# Substitutions in a minibinder against a Mycenaceae EngB-type G domain protein

The target was an EngB-type G domain-containing protein from Mycenaceae.

Target sequence: MSILFRHGPKTTIVAQESAIRRKSSSAPFRITNAEFVAAASAVDQIPKLNDRPELRAAGRANCGKSTLLNAVLGRKDLLRTSKKAGCTTTLNFYRVGEHPGSVVLVDAPGYGARGRPEWGDLFDTYVSTRKQLRRIYILFNGKHILNPADLAMLAHISDTLFTQEGTQPYTLQAVITKADCIPNSSLGQVIPTIQKQIFENAPLCLPPIITSAVMRPMFGIDAVRANIAEACGLGLLKK

Starting minibinder sequence: MEIKDIKTSEDLEKYIEENPDELSLEDFLKKLKKKFGIGKINKTIILSPLNYLFGKIDIEELYELLKKYA

The two are predicted to dock like this:
């Protein structure tokens, strides 16, 4: 029953992660120096934060995105916790770190069956026009396997990973949140099923980072911090 | 290599590489419990091998977590 990573994609996944780890000739990066910069509800409101690598977080409403990102940044409430789906939607821009190793974190509203049309257009326009974008983090609540909205978003973002010239300007990284909510007896089924769903719908999506912001000590948060630094070509400084 | 021979993170890495088809999460946890003397298995111990297999932590980090929470 609990057959863990017996075939194919698991071996490829390990090789892909090794190839992604870069040589460090990197500017230093302190992830805890974060501040809000701007909100945008339309393309013309997107700030010009030139020369800074950008990262974007996406996930269904209430997947625990703000809680995870606050934990990653070492903050209690820099990012607001969830709003109801279909309310006001904005891309929220945060500067993280200090020059020369600063990055921009873009927090997007939750997606779902009740997502607004403007949210879809703004997301697609942002992804197609921001040359600074390095990595999209797509978050999945680990309590359940992926639902149809999750699969649709995976496939949609996966279709944006390559230009018409065949280059890949940014990568897609899955994150499983709320892993504390998965019963131990179910871990051998739930996590492999999620990875299989990710691979089938977005083969180039990097294997998930498993996290819990509420476990003590918190789980997987340092792995997310390291992943952010790697995505931006920076050397993460520990406190 | 057998589970009883694991004394370093390099040994653990070799064990995992030599036994990919035989590892289920349940079997892996049983063997870890026996080798490292883990009387209770907490969530960190159960989840850490999955982050290792996904390439999110390296083998040294996995080995140290397993020893720390034994």
């Amino acid at each position: 029953m609990s057959i863990l990573f017996r075939h194919g994609p698991k071996t490829t996944i390990v090789a892909q992660e090794s190839a992604i780890r870069r040589k460090s000739s990197s500017a230093p990066f302190r992830i805890t120096n974060a501040e809000f910069v701007a909100a945008a509800s339309a393309v013309d409101q997107i700030p010009k934060l030139n020369d800074r690598p950008e990262l974007r977080a996406a996930g269904r409403a209430n997947c625990g995105k703000s809680t995870l990102l606050n934990a990653v940044l070492g903050r209690k409430d820099l990012l607001r916790t969830s709003k109801k789906a279909g309310c006001t939607t904005t891309l929220n821009f945060y500067r993280v770190g200090e020059h020369p190793g600063s990055v921009v974190l873009v927090d997007a509203p939750g997606y779902g069956a009740r997502g607004r049309p403007e949210w879809g257009d703004l997301f697609d326009t942002y992804v197609s026009t921001r040359k600074q974008l390095r990595r999209i983090y797509i978050l999945f609540n680990g309590k359940h396997i992926l639902n149809p909205a999750d699969l649709a978003m995976l496939a949609h973002i996966s279709d944006t990973l390559f230009t018409q010239e065949g280059t890949q300007p940014y990568t897609l990284q899955a994150v499983i949140t709320k892993a504390d909510c998965i019963p131990n007896s179910s871990l051998g089924q739930v996590i492999p099923t999620i990875q299989k769903q990710i691979f089938e719908n977005a083969p180039l999506c990097l294997p998930p980072i498993i996290t819990s912001a509420v476990m003590r000590p918190m789980f997987g948060i340092d792995a997310v911090r390291a992943n952010i630094a790697e995505a931006c070509g920076l050397g993460l400084l520990k406190k | 290599m057998e589970i009883k021979d694991i004394k370093t993170s390099e040994d653990l890495e070799k064990y995992i590489e030599e036994n990919p088809d035989e590892l289920s999460l349940e079997d892996f946890l049983k063997k870890l419990k026996k080798k490292f003397g883990i009387g209770k298995i907490n969530k960190t111990i159960i989840l850490s091998p999955l982050n290792y297999l996904f390439g999110k932590i390296d083998i040294e980090e996995l080995y140290e977590l397993l020893k720390k929470y034994a």

All structures and effects on binding came from a structure prediction model's assessment of the interface, and none was measured.

## Helix 3 and the loop after it

The first mutant, G55Y, changed the loop after the binder's helix 3 and ranked far worse than the starting design. G55 had only grazed target E17 and R21, and with tyrosine there the binder could not be placed reliably on the target. The loss of such faint contacts hardly explains this. The loop may need a backbone conformation that glycine adopts easily, or it may lack room for a ring.

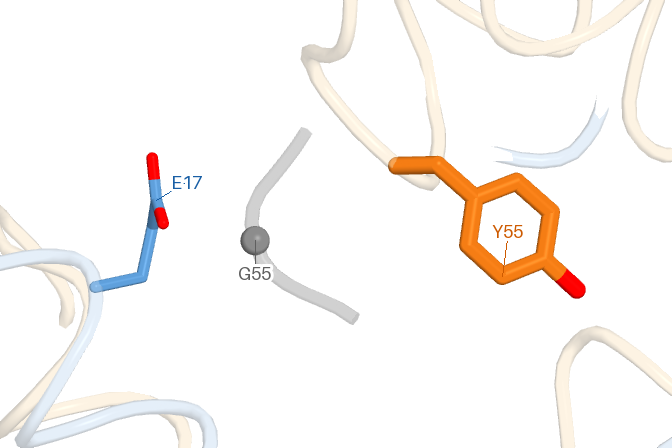
G55Y laid onto the earlier pose near target E17, with the old side chain in gray, the new one in orange and the target in blue. The close-ups each come from a single predicted structure, whose polar contacts are dashed; some don't hold up in repeat predictions, and the text doesn't count them.

With F54L, at the end of helix 3, predicted binding was greatly reduced. The phenylalanine had sat among target F5, I191, Q195, P207, P208 and I210, whereas the leucine mutant had no dependable binding mode. Leucine is also hydrophobic, but it is probably too small to fill this mostly nonpolar pocket as a broad, flat ring does. The starting sequence remained the working design.

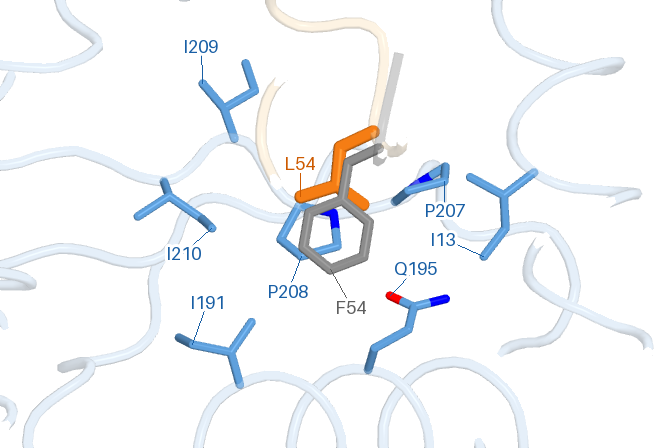
F54L overlaid on the earlier pose, among target I191, Q195, P207, P208 and I210.

T44R, near the other end of helix 3, ranked far better. Threonine had rested against target F219. Arginine instead lay along target M215 and P217 and formed hydrogen bonds to the backbone of target R216 and P217, while binder N51 lost its contact with target F219. Arginine seems to suit this target loop because its long aliphatic stem can cover nonpolar side chains while its guanidinium group reaches backbone carbonyls. The mutant became the working design.

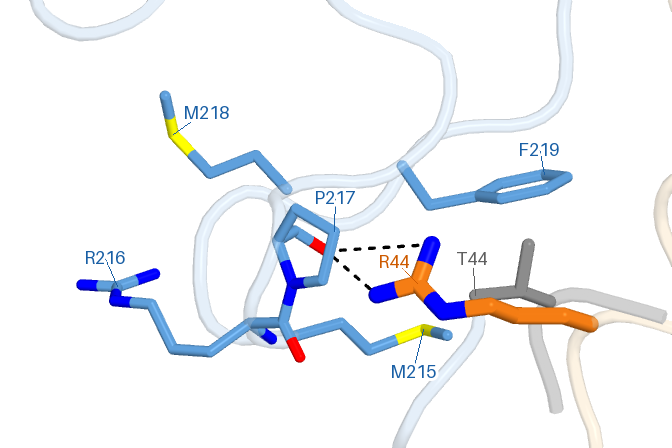
T44R beside the target loop from M215 to F219.

## The edges of the interface

L25F, in helix 2, was predicted to improve binding. Both leucine and phenylalanine lay against target G188, and the only other change was that binder L47 lost a contact with target I210, so the contacts do not clearly explain the gain. A glycine leaves an open patch on a helix surface, which an aromatic ring may cover more fully. The substitution was kept, and the working design now carried T44R and L25F.

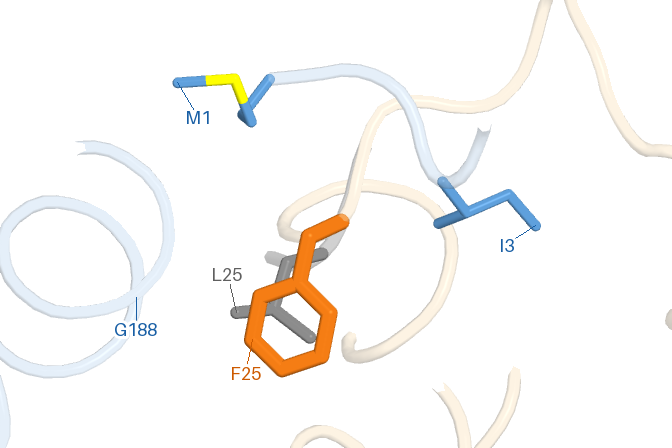
L25F with target M1, I3 and G188.

The helix 3 mutant L53T ranked worse and was dropped. Although L53 had touched target L4 and F5 in the starting complex, it had no consistent partner in the working design. Threonine brushed target L4, F5 and T11, and binder I16 gained a contact with target F5. These additions do not account for the decline. One possibility is that the β-branched threonine supports the helix less well than leucine.

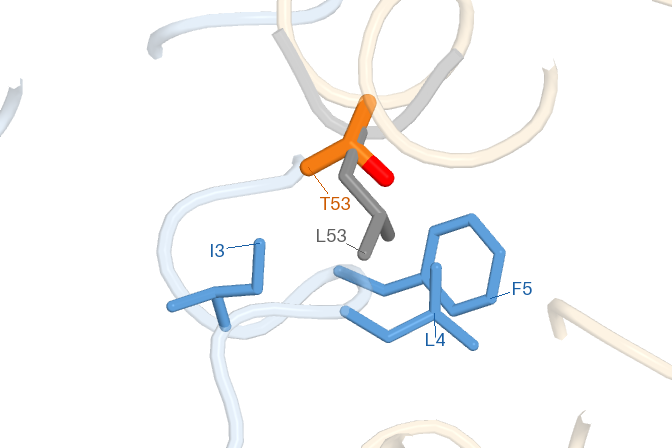
L53T near target I3, L4 and F5.

S24A, in the binder loop leading into helix 2, was expected to reduce affinity. Serine had made only glancing contact with target S2 and I3, and alanine made no lasting contact. Elsewhere, the backbone of binder I41 gained a hydrogen bond to target N184. The cause may lie within the binder, since a serine just before a helix often caps it with a hydroxyl group that alanine lacks. S24 was retained.

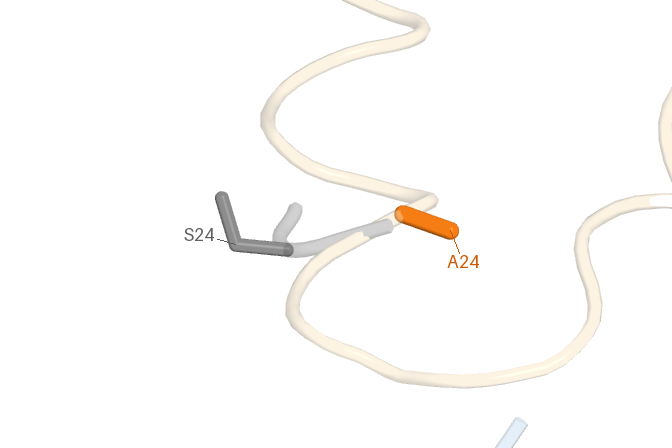
S24A with the old binder laid onto the new pose and no target residue close enough to be drawn.

For I41D, in the loop before helix 3, predicted binding fell sharply. Isoleucine had leaned on target N184, and the aspartate mutant gave no trustworthy complex. Target N184 also met binder K43 and I46, so a negative charge here may have disturbed a closely packed corner of the interface while removing nonpolar surface. The working design kept I41.

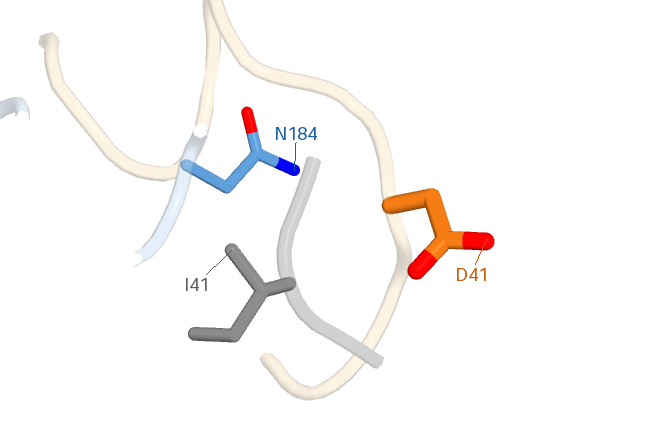
I41D superposed on the earlier pose, next to target N184.

## The target's M215–F219 loop and binder helix 1

R44E reversed the charge at binder position 44 and was predicted to impair binding severely. In the working design, arginine lay against target M215 and P217 and formed a hydrogen bond to the P217 backbone. With glutamate, the binder's placement became uncertain. Glutamate is shorter, and its carboxylate cannot donate a hydrogen bond to a carbonyl, which fits the idea that this loop favors a long donor. R44 stayed.

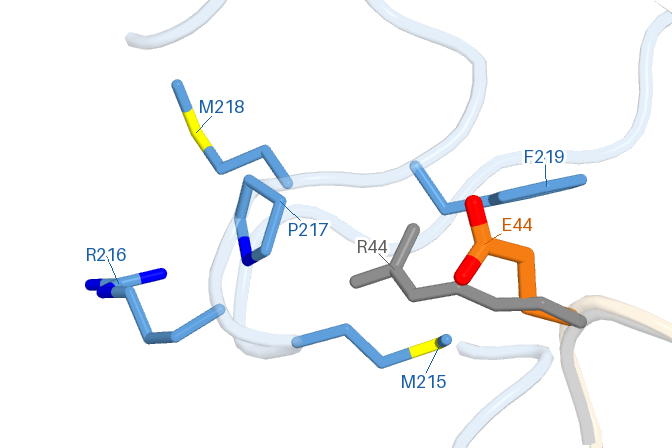
R44E laid onto the earlier pose, with target M215, R216, P217 and F219.

E17L, in the binder's helix 1, left predicted binding essentially unchanged. Neither glutamate nor leucine held a persistent contact with the target, so the added hydrophobic surface apparently had nothing to bury itself against. The substitution was not carried forward.

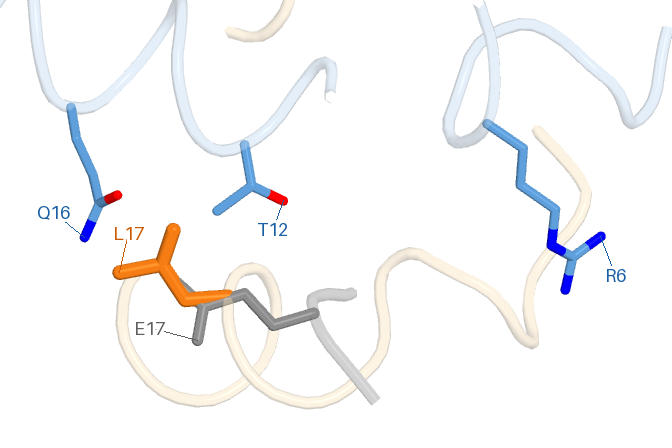
Binder substitution E17L with target R6, T12 and Q16.

## Around target P207 to I210

K56Q, in the loop after helix 3, ranked about the same as the working design. Lysine had formed hydrogen bonds to target Q173 and the backbone of target P207 while lying across P208 and I209. Glutamine preserved that packing and the P207 bond, and exchanged the Q173 bond for one to the P208 backbone. A neutral donor therefore seemed able to stand in for the charged one. With no clear gain, K56 was kept.

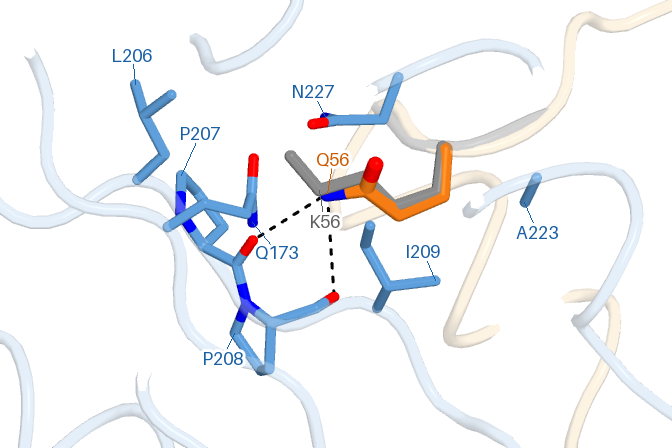
K56Q with target Q173, P207, P208 and I209.

F54P was expected to reduce affinity greatly and was discarded. It removed the ring from the pocket lined by target F5, I191, Q195, P207, P208 and I210, and no reliable arrangement of the two chains emerged. Proline also lacks a backbone amide hydrogen and may have distorted the end of helix 3. However, the helix-friendly leucine had also ranked far worse here, making the missing aromatic ring the simplest shared explanation.

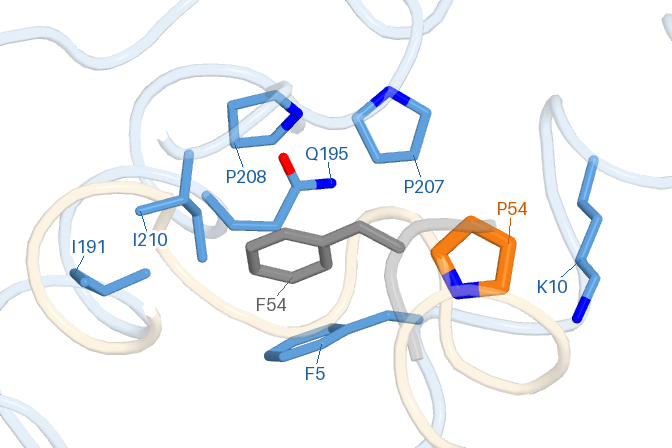
F54P overlaid on the earlier pose, among target F5, I191, Q195, P207, P208 and I210.

The mutant N51Y, one helical turn from binder F54, ranked far worse. Asparagine had both touched target I210 and formed a hydrogen bond to its backbone, whereas the tyrosine mutant could not be docked with confidence. A compact amide is well suited to pairing with the exposed backbone of a strand. Tyrosine was probably too long to reproduce that bond and too bulky for the space, and N51 was retained.

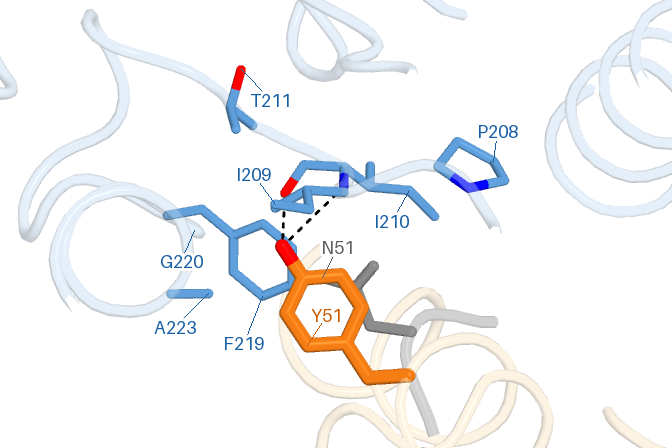
N51Y with target P208, I209, I210, T211 and F219.

## Nonpolar contacts along helix 3 and its following loop

L47I, in the middle of helix 3, strongly reduced predicted binding. Leucine had nestled against target A179, L187 and F219. Isoleucine kept L187 and F219 but touched I210 in place of A179. Binder N51 lost both its packing and its backbone hydrogen bond with target I210, and binder K56 lost contact with target P208. New contacts from binder R44 to target F219 and binder L53 to target F5 did not compensate. Moving the side-chain branch closer to the backbone may have shifted how the whole helix sat. L47 stayed in place.

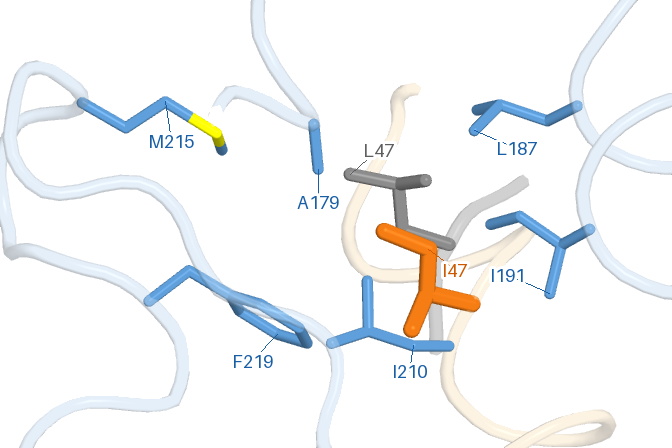
L47I among target A179, L187, I210 and F219.

R44L was predicted to impair binding by a wide margin and was not adopted. Leucine kept the contact with target M215 and added one with target F219, as did binder N51, but the packing and backbone hydrogen bond at target P217 disappeared. Together with the threonine and glutamate results, this suggested that position 44 benefits from reaching the loop's backbone with a donor, and that nonpolar contact alone is a poor replacement.

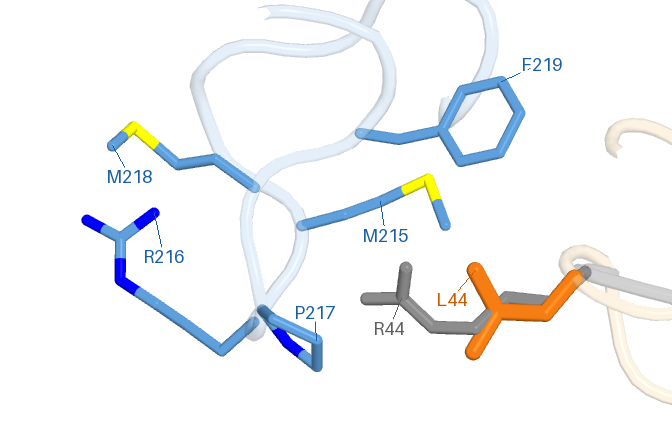
R44L alongside target M215, R216, P217 and F219.

K56I ranked worse than the working design. Of lysine's partners, isoleucine retained only target I209, losing the P208 contact and the hydrogen bonds to Q173 and the P207 backbone. Binder R44 and N51 each gained contact with target F219 without making up the difference. Since glutamine had been tolerated, the decline more likely reflected lost reach and hydrogen bonding than lost charge. The substitution was set aside.

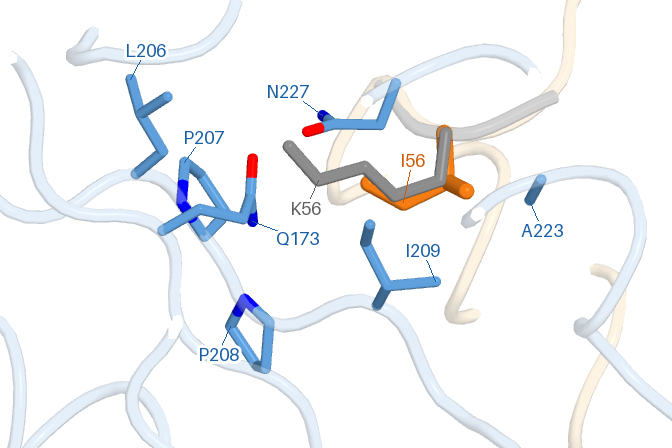
K56I beside target Q173, P207, P208 and I209.

## The whole interface

The best design carried T44R and L25F. It ranked far better than the starting design, and its interface was predicted with confidence.

Final sequence: MEIKDIKTSEDLEKYIEENPDELSFEDFLKKLKKKFGIGKINKRIILSPLNYLFGKIDIEELYELLKKYA

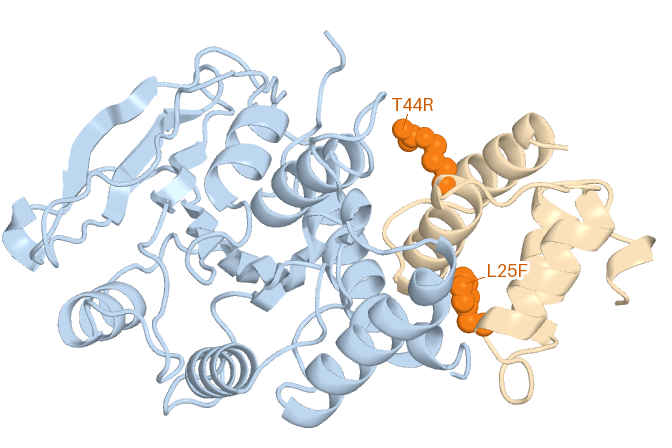
The final complex, with the target in pale blue, the binder in pale orange and the side chains changed by L25F and T44R as orange spheres.

For this target, the predictions favor a binder helix with a closely fitted hydrophobic face: an aromatic ring at position 54 in the pocket around target I191, P208 and I210, and leucine at 47 against target A179, L187 and F219. Binder I46 and L50 extended that face, and K43 formed hydrogen bonds to target N184 and the I182 backbone, although these positions were not varied. At the edges, the predictions prefer phenylalanine at 25 over target G188 and isoleucine at 41 beside target N184.

Around that face, they favor side chains that form hydrogen bonds to the target's backbone: arginine at 44 for P217, asparagine at 51 for I210, and lysine or glutamine at 56 for P207. They argue against replacing these with aliphatic or bulky aromatic residues, putting an acidic residue at 41 or 44, introducing β-branching at 47 or 53, or shrinking F54. They also favor leaving binder G55 and S24 in place, although each made little contact with the target and was compared with only one alternative.